Q: What is the target, and where does the binder sit on it?

Target sequence: MTTPEPKSEAGLAIGAAEIDREHTLQLDLLDRFATQLGAGADQETLAATLDQLVDFTKMHFASEEALMRLYGYERFAAHVAQHEETVERIDALRDACEAGAEDLTAETLAHLRHWLVEHIRYADRAFGRFLVGVRDAGGEGLLPPRFDT
Starting binder sequence: GPPPPPPDDDDDAERIAWLFSREFNLRLIGALLEAAEAKGADPDLIRRVRAWYDFLKNFDPDEPPAYDVFRRKRDIFSRLIRELLRAIEEGR

In silico complex, binder last:
């Protein structure tokens, strides 16, 4: 992990600072794995980074889903389906890494990264707009104002 | 507790992710507790969730627990959050 925090990619912010920071960290973990793979890191190192990515992703998704349920997000089921597919992709990658599969490649990681970016850009940003709408409707005690800092 | 052992550069990503998830989860748990209290949810459930909230709020970031401890507490946490949401949705 470098000292400067990475800047978020353009077009990925959803308007909830805590969630935006988690997306940055999620992509940074994937990028760290890709760097380790390209540098020829051993299987134990690769597996550890994938375990971190899996654990972070599952916790992040569980927290988002809880928030969606709390506020009655109408697109909840469709959003969960994308979360489930993301977890399946990352679990399959971890399983392939543990098995020593040669099809673990830079192209595979680029496709996963693209999938994550598309999920954040469209599904999570739609959720972000929903959260802003909940806040603007004057809901005292709603989460979005408490996310800002 | 926080996820990774703190001491070396290879563990910094785990530590940062855990510390960052703490902030999000504190905000989420706080909102869920407010909603559950307003709905009159089971006081024992509220106490257990509040104990987890206090743990996250008050742990020493310079001496985080081992990652295995974090995983076990996260699993317990996930179950408690689902129970709390169910109580809020059903008005218990």
């Amino acid at each position: 992990m470098t000292t400067p925090e990475p800047k978020s990619e353009a077009g990925l912010a959803i308007g909830a600072a805590e969630i935006d920071r988690e997306h940055t960290l999620q992509l940074d973990l994937l990028d760290r794995f890709a760097t380790q793979l390209g540098a020829g890191a051993d299987q134990e190192t690769l597996a550890a980074t994938l375990d971190q990515l899996v654990d972070f992703t599952k916790m992040h998704f569980a927290s988002e889903e809880a928030l969606m349920r709390l506020y009655g997000y109408e697109r909840f089921a469709a959003h969960v389906a994308q979360h489930e597919e993301t977890v399946e992709r990352i679990d399959a990658l971890r399983d392939a890494c543990e098995a020593g599969a040669e099809d673990l490649t830079a192209e595979t990681l680029a496709h996963l990264r693209h999938w994550l970016v598309e999920h954040i850009r469209y599904a999570d940003r739609a959720f972000g707009r929903f959260l802003v709408g909940v806040r603007d409707a004057g809901g005292e005690g709603l989460l979005p104002p408490r996310f800002d800092t | 507790g926080p996820p990774p052992p703190p001491p070396d550069d290879d563990d910094d990503a785990e530590r940062i992710a855990w510390l960052f998830s703490r902030e999000f989860n504190l905000r989420l748990i706080g909102a869920l507790l407010e909603a559950a209290e307003a709905k009159g949810a089971d006081p024992d459930l509220i106490r257990r969730v509040r104990a987890w909230y206090d743990f996250l709020k008050n742990f020493d970031p310079d001496e985080p627990p081992a990652y295995d401890v974090f995983r076990r507490k996260r699993d317990i946490f996930s179950r408690l959050i689902r129970e709390l949401l169910r109580a809020i949705e059903e008005g218990r």

A: The target is a hemerythrin-like domain-containing protein from Rhodospirillales, and the sequence may be one domain of it. Hemerythrin-like domains are typically helical bundles, and many bind iron. The site covers two helical stretches of the target, Glu18 to Arg32 and Gln52 to Tyr71, plus a loop from Gly141 to Phe147. Oily residues such as Leu25, Phe56, Met59 and Leu67 lie among charged ones such as Glu18, Arg21, Asp28, Asp55 and Arg69. The binder is a 92-residue minibinder.

Every structure and every binding effect discussed here is computed; none is measured. Each variant is compared with the current lead, the best design so far, and replaces it only if it ranks higher.

Q: Take the starting design as the current lead. What happens with p.Ala13Glu, p.Phe20Ala and p.Glu89Ala together?

A: Predicted binding is weaker, so the start remains the lead. In the start, binder Ala13 lightly touches the target's Leu29, Arg32 and Gln52, Phe20 packs against Arg21 and Leu25, and Glu89 forms a salt bridge with Arg69. The variant's placement is too uncertain to read new contacts. Losing an aromatic ring and a charge partner probably hurts, but the three changes are not separated.

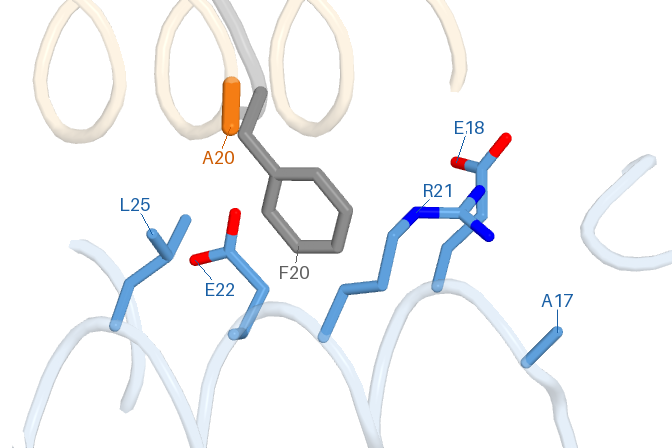
Close-up of p.Phe20Ala near the target's Arg21, Glu22 and Leu25, with the old side chain gray, the new one orange and target residues blue. Here and below, any dashes link polar atoms that lie close in one sampled model; the discussion ignores those that don't recur across predictions.

Q: What does p.Leu85Phe do on its own?

A: It gives a predicted loss and is dropped. Binder Leu85, on the third helix, packs against the target's Ala66, Arg69 and Leu70. With Phe85 the model finds no placement it trusts. The larger ring may not fit where leucine does, though no reliable contacts show this.

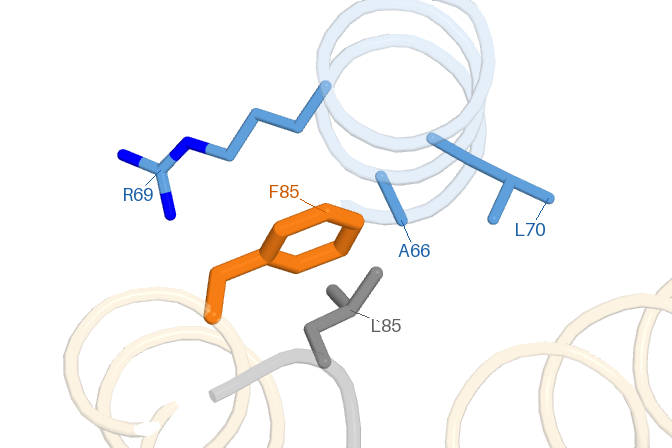
Close-up of p.Leu85Phe with the target's Ala66, Arg69 and Leu70.

Q: And p.Ile16Trp, p.Phe24Ser and p.Arg27Asp, made together on the first helix?

A: This variant is inferior by the score, and the start stays in the lead. Before the changes, Ile16 packs on the target's Leu25, while Phe24 reaches Ile19, Glu22, Ser63, Glu64, Leu67 and Phe147. Arg27 pairs with Glu18 and hydrogen-bonds to the backbone of Arg146. Afterwards the pose is unreliable. Asp27 would put a negative charge where Arg27 met Glu18, a likely handicap, but the blame cannot be divided.

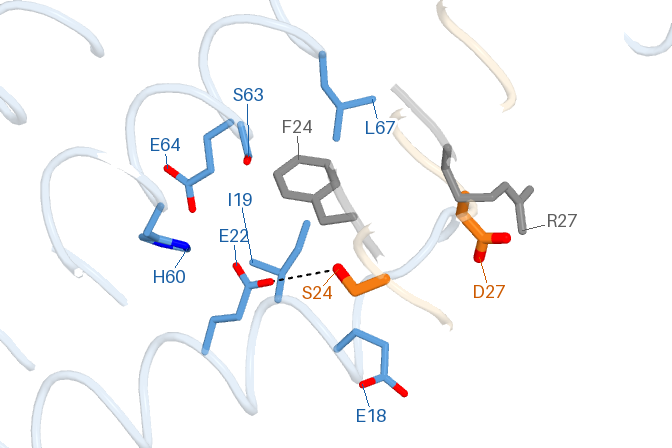
Close-up of p.Phe24Ser and p.Arg27Asp with the target's Glu18, Glu22, Ser63 and Leu67.

Q: What about p.Asp12Met, in the loop before the first helix?

A: Predicted binding is weaker, and Asp12 stays. This residue has no steady contact with the target in the start, and the Met12 model is not confident enough to show a new one. The contacts therefore leave the loss unexplained.

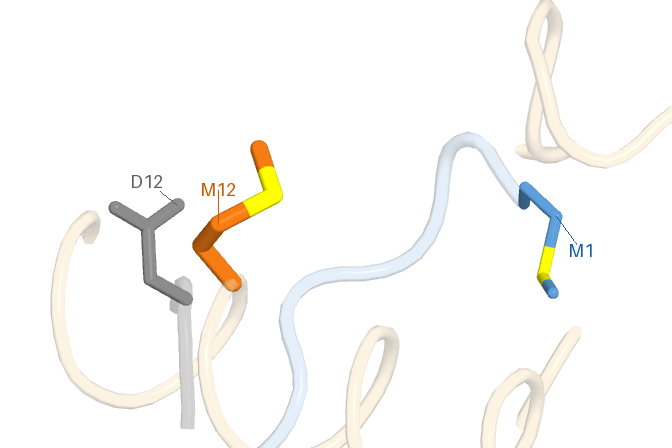
Close-up of p.Asp12Met with the target's Met1.

Q: Next come p.Ala17Phe, p.Phe20Glu and p.Arg71Met in one variant. How does it fare?

A: It is a predicted loss, and none of the three is carried forward. In the start, Ala17 packs on the target's Phe56, Phe20 on Arg21 and Leu25, and Arg71 makes a salt bridge with Asp55. The new arrangement cannot be read with confidence. Methionine has no charge to offer Asp55, which may contribute, but the changes come as a set.

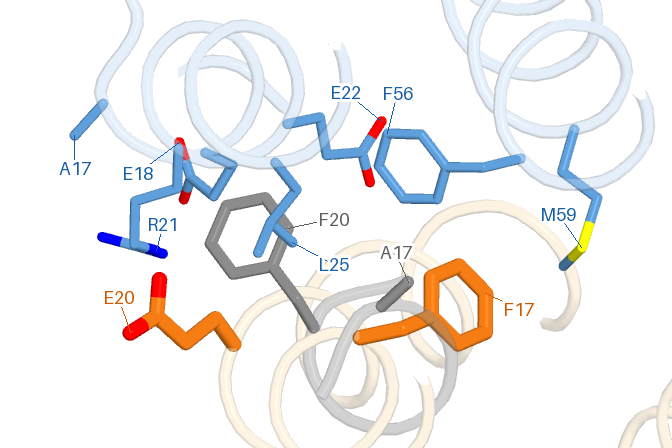
Close-up of p.Ala17Phe and p.Phe20Glu with the target's Arg21, Leu25, Phe56 and Met59.

Q: What if position 20 keeps its ring, with p.Phe20Tyr alone?

A: There is a large predicted gain, and this variant becomes the current lead. Tyr20 still packs against the target's Arg21 and Leu25. The pose shifts, and some contacts disappear: Asp10's backbone hydrogen bond to Arg32, Glu14's packing on Gln52 and Ala17's on Phe56. Tyrosine keeps the aromatic surface and adds a polar group, which may suit a patch that is part oily, part charged.

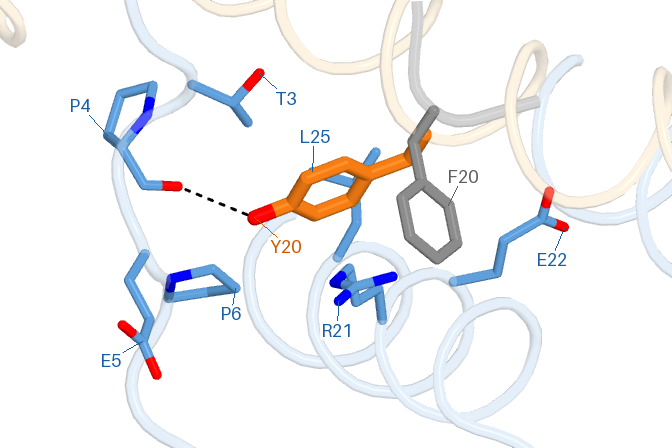
Close-up of p.Phe20Tyr with the target's Arg21, Glu22 and Leu25.

Q: With Tyr20 in place, what does p.Ala35Arg do?

A: Predicted binding is far weaker, so Ala35 is retained. Alanine lightly touches the target's Leu70 and Leu142; arginine does the same and adds a light touch on Gly141. The pose shifts, and binder Phe24 no longer packs on Glu64. A long charged side chain may be a poor match for these leucines.

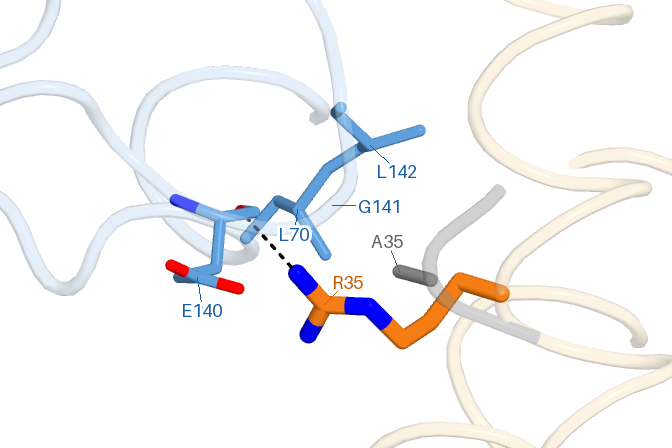
Close-up of p.Ala35Arg with the target's Leu70, Gly141 and Leu142.

Q: How about p.Pro7Gln, p.Ile16Arg and p.Ala17Asn on the current lead?

A: The variant is far inferior by the score, and the lead is unchanged. Position 7 has no steady target contact before or after. Ile16 packs on the target's Leu25, but Arg16 finds no steady partner here. Asn17 gains packing on Phe56 and Arg71 gains packing on Asp55, while Phe24 loses Glu64. Losing the oily contact at 16 may matter, though the set does not isolate it.

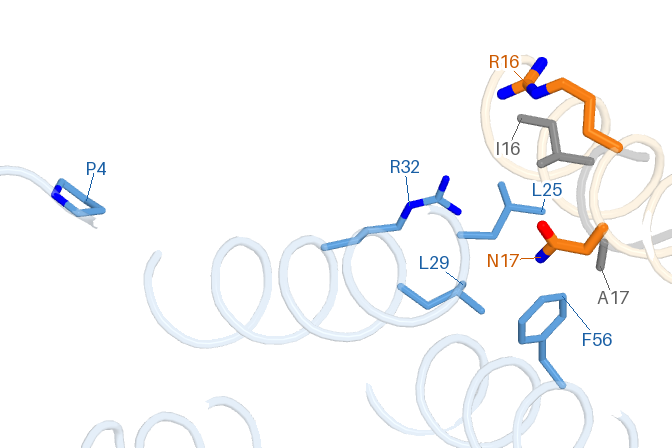
Close-up of p.Ile16Arg and p.Ala17Asn with the target's Leu25, Leu29, Arg32 and Phe56.

Q: And p.Asp12Ala, p.Ala17Asn and p.Asp75Ala together?

A: A large predicted loss; all three are left out. None of these positions has a steady target contact in the lead, and none gains one, although the pose shifts. The contacts do not explain the result.

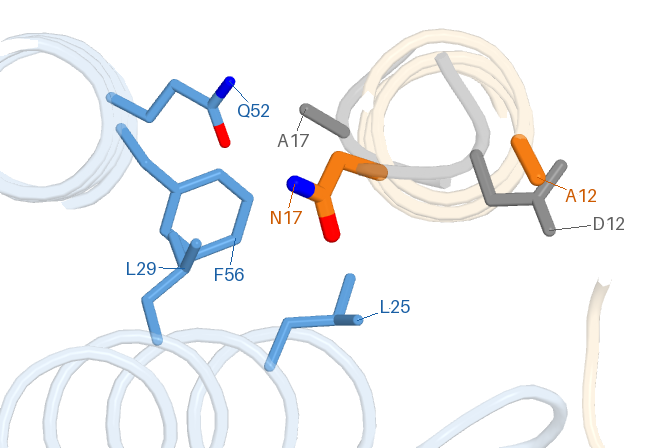
Close-up of p.Asp12Ala and p.Ala17Asn with the target's Leu25, Leu29, Gln52 and Phe56.

Q: What happens with p.Ala13Val, p.Ile16Arg and p.Arg74Phe?

A: Predicted binding is stronger, and the current lead now carries Val13, Arg16 and Phe74 as well as Tyr20. Ala13 only brushes the target's Gln52, whereas Val13 packs on Leu29 and Arg32. Arg16 keeps Ile16's packing on Leu25 and adds a salt bridge with Asp28. Phe74 keeps Arg74's packing on Met59 and extends it to Ala62. Elsewhere, Ala17 packs on Phe56, Arg71 on Asp55, and Ser21's backbone hydrogen-bonds to Glu22. The opposite charges of Arg16 and Asp28 plausibly help, but no single change can claim the gain.

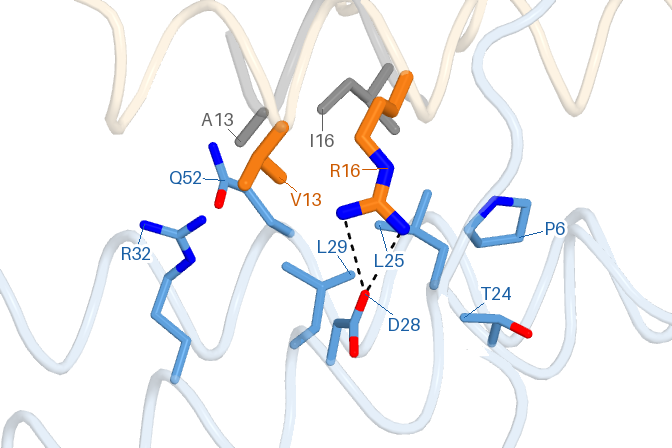
Close-up of p.Ala13Val and p.Ile16Arg with the target's Leu25, Asp28, Leu29 and Arg32.

Q: On that lead, what do p.Glu14Ala, p.Tyr20Ala and p.Ala35Glu do?

A: They bring a large predicted loss, and the lead stands. Tyr20 packs on the target's Arg21, Glu22 and Leu25; Ala20 merely grazes Arg21. Ala14 packs on Gln52, which Glu14 only touched, and Glu35 packs on Pro144. Ala17 gains Leu25, but Arg16 loses both Leu25 and Asp28, and Ser21's backbone bond to Glu22 goes. The smaller residue at 20 is a plausible contributor, not a proven one.

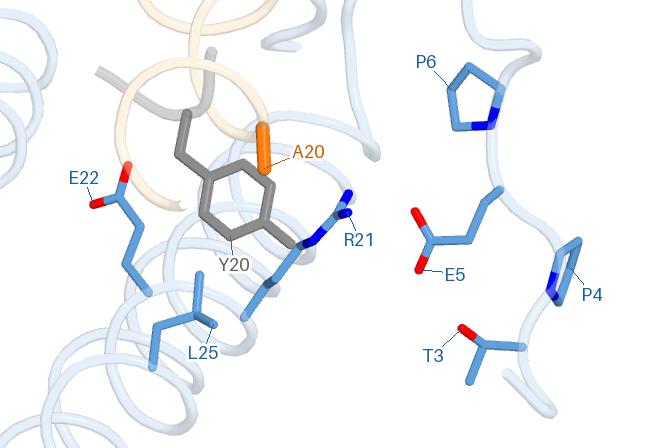
Close-up of p.Tyr20Ala with the target's Arg21, Glu22 and Leu25.

Q: What does p.Asp12Ala do by itself?

A: Alone, it is far inferior by the score, and Asp12 is kept. Neither residue has a steady contact with the target. Binder Asp10 even gains a salt bridge with Arg32, so the listed contacts give no reason for the drop.

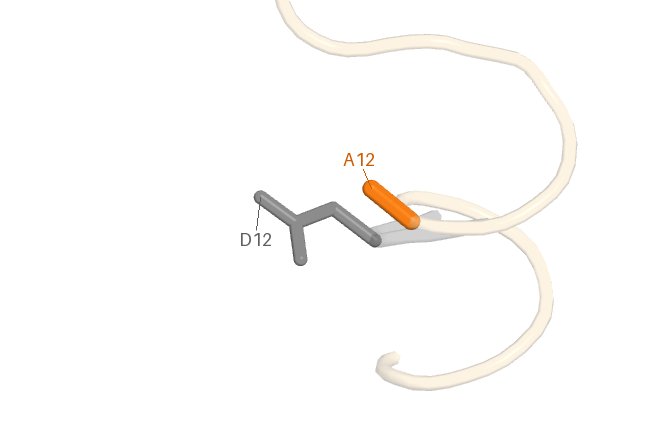
Close-up of p.Asp12Ala, where no target residue is close enough to be drawn.

Q: And p.Glu89Ala, also alone?

A: Predicted binding is much weaker, so Glu89 remains. Its salt bridge with the target's Arg69 vanishes, and Ala89 finds nothing steady in its place. Arg71 also stops packing on Met59. Losing a negative charge opposite Arg69 is the likely reason.

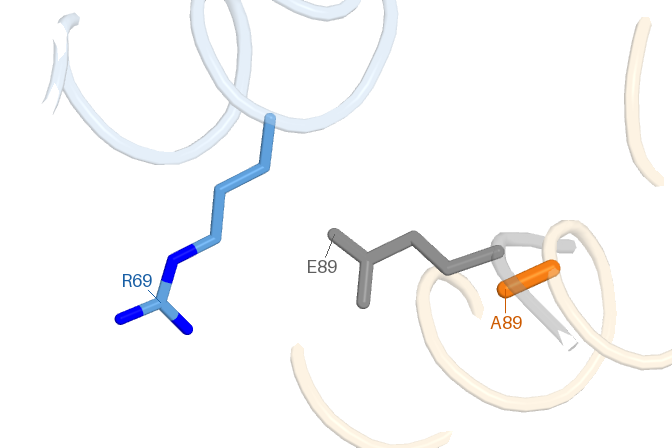
Close-up of p.Glu89Ala with the target's Arg69.

Q: What about p.Arg15Ile, p.Phe70Ile and p.Ile88Val as a set?

A: It is a large predicted loss, and the set is discarded. In the lead, Arg15 has no steady target contact, Phe70 packs on the target's Met59, and Ile88 lightly touches Leu70. The variant's pose is not trustworthy. Replacing an aromatic ring beside Met59 may cost something, but the changes are not separated.

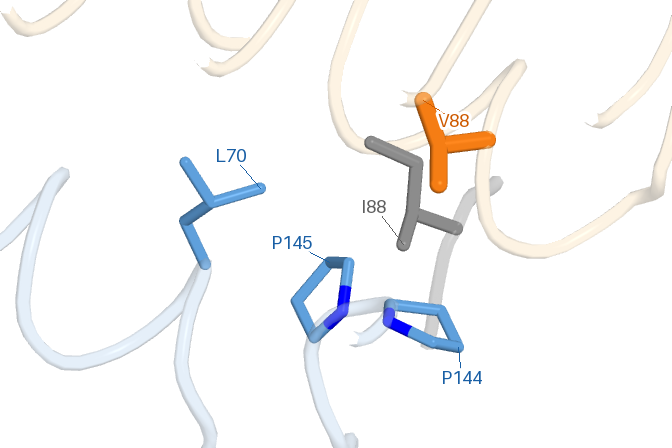
Close-up of p.Ile88Val with the target's Leu70, Pro144 and Pro145.

Q: How does p.Tyr67Glu compare?

A: Its predicted binding is about level with the lead, which keeps Tyr67. Tyrosine packs on the target's Met59, and Glu67 has no steady contact. As the pose shifts, Glu14 packs on Gln52, Ala17 on Leu25, and Asn25 hydrogen-bonds to Glu22. Against that, Arg16 loses Leu25, Phe24 loses Glu64, and Ser21's backbone loses Glu22. These gains and losses may roughly cancel.

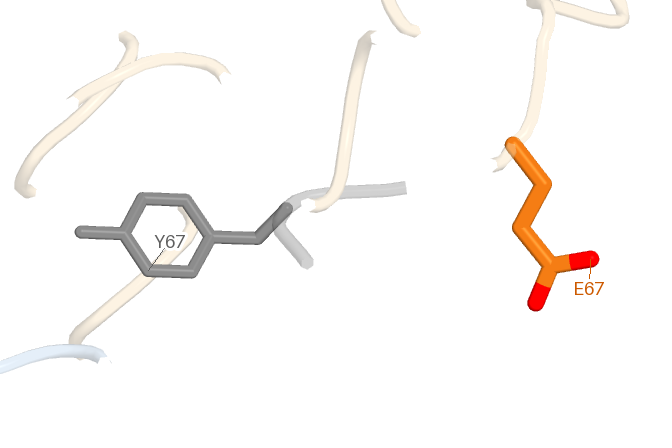
Close-up of p.Tyr67Glu, the old binder laid onto the new pose, with no target residue close enough to be drawn.

Q: And p.Ala17Glu, p.Glu23Met and p.Phe24Leu together?

A: This variant is far inferior by the score, and the lead holds. Before the changes, Ala17 packs on the target's Phe56, Glu23 pairs with Arg21, and Phe24 packs on Glu18, Ile19, Glu22, Ser63, Glu64 and Leu67. No dependable pose follows. Met23 cannot replace the charge facing Arg21, a possible part of the loss.

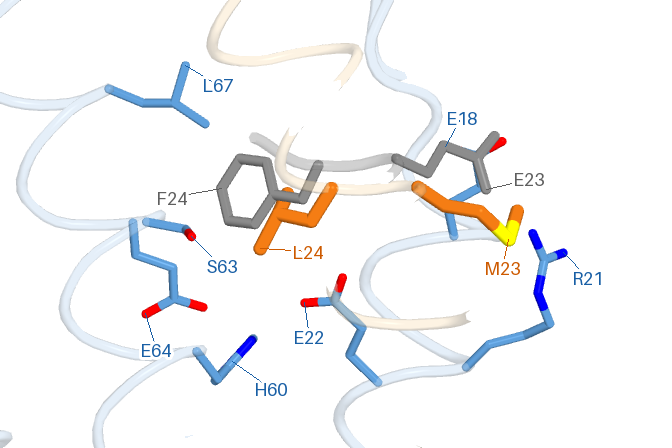
Close-up of p.Glu23Met and p.Phe24Leu with the target's Arg21, Glu22, Glu64 and Leu67.

Q: What does p.Ser78Ala do?

A: It causes a large predicted loss, so Ser78 stays. Neither serine nor alanine has a steady target contact. The one recorded difference is that Arg71 no longer packs on Met59, which hardly accounts for a drop of this size.

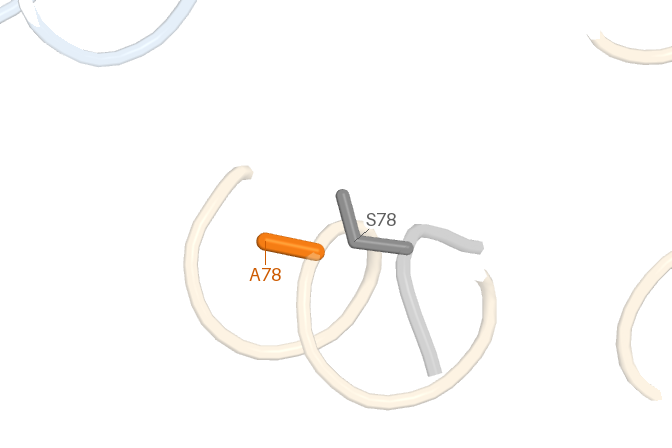
Close-up of p.Ser78Ala, where no target residue is close enough to be drawn.

Q: And p.Leu19Val, p.Ser21Thr and p.Leu32Ser together?

A: There is a predicted gain, and all three join the lead. Position 19 has no steady target contact either way. Thr21 keeps the backbone hydrogen bond to the target's Glu22. Leu32 packs on Leu70, while Ser32 only touches it. The contacts do not explain the improvement, and the changes cannot be ranked among themselves.

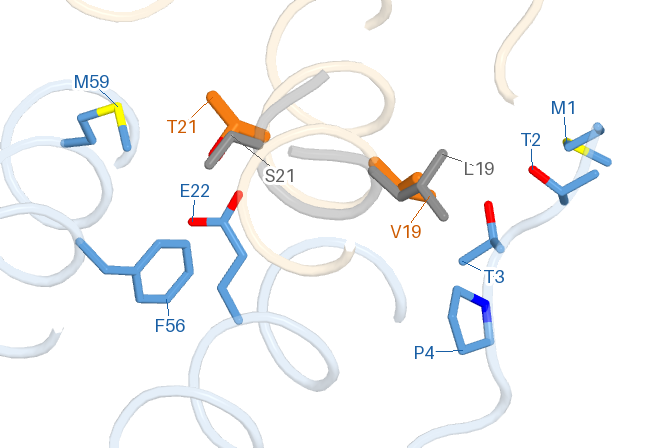
Close-up of p.Leu19Val and p.Ser21Thr with the target's Glu22, Phe56 and Met59.

Q: That is the last variant. Which design is best overall?

A: The last lead is, with Val13, Arg16, Val19, Tyr20, Thr21, Ser32 and Phe74. Its predicted binding is far stronger than the start's, and its modelled interface is confident.

Final binder sequence: GPPPPPPDDDDDVERRAWVYTREFNLRLIGASLEAAEAKGADPDLIRRVRAWYDFLKNFDPDEPPAYDVFRRKFDIFSRLIRELLRAIEEGR

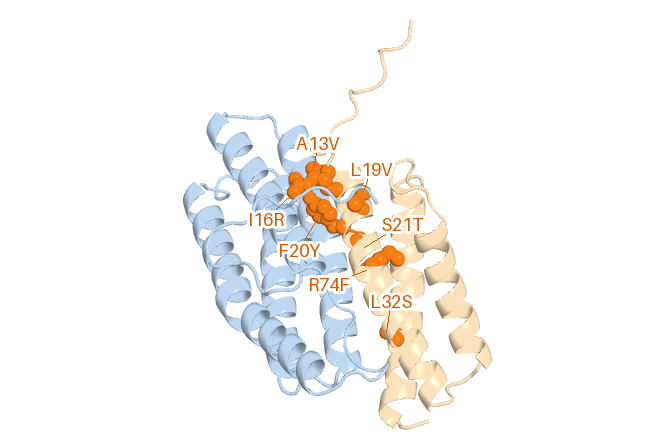
The whole final complex, target pale blue and binder pale orange, with side chains that differ from the start as orange spheres.

Q: So what does this target want from a binder?

A: The predictions favor a first helix that mixes oily and charged side chains. Position 20 has the clearest lesson: tyrosine beats phenylalanine on its own, and alanine or glutamate appears only in losing sets. Phe24 fills a broad oily and polar patch, and Arg27 answers the target's Glu18; replacements for both lose, though always in company. Arg16 pairs with Asp28 in the best design, yet the same change loses in another set, so its value seems to depend on context. Val13 is favored only alongside Arg16 and Phe74.

On the third helix, Glu89 should keep its negative charge for Arg69, and Leu85 is better than phenylalanine; both are tested alone. Phe70 and Phe74 offer aromatic surface to Met59, and Arg71 offers charge to Asp55, with less certain support. Position 67 tolerates glutamate.

What to avoid is arginine at 35, and casual changes at Asp12 or Ser78, which lose alone despite having no steady target contact. Larger or polar replacements at Ala17 appear only in losing sets, so small is the cautious choice there.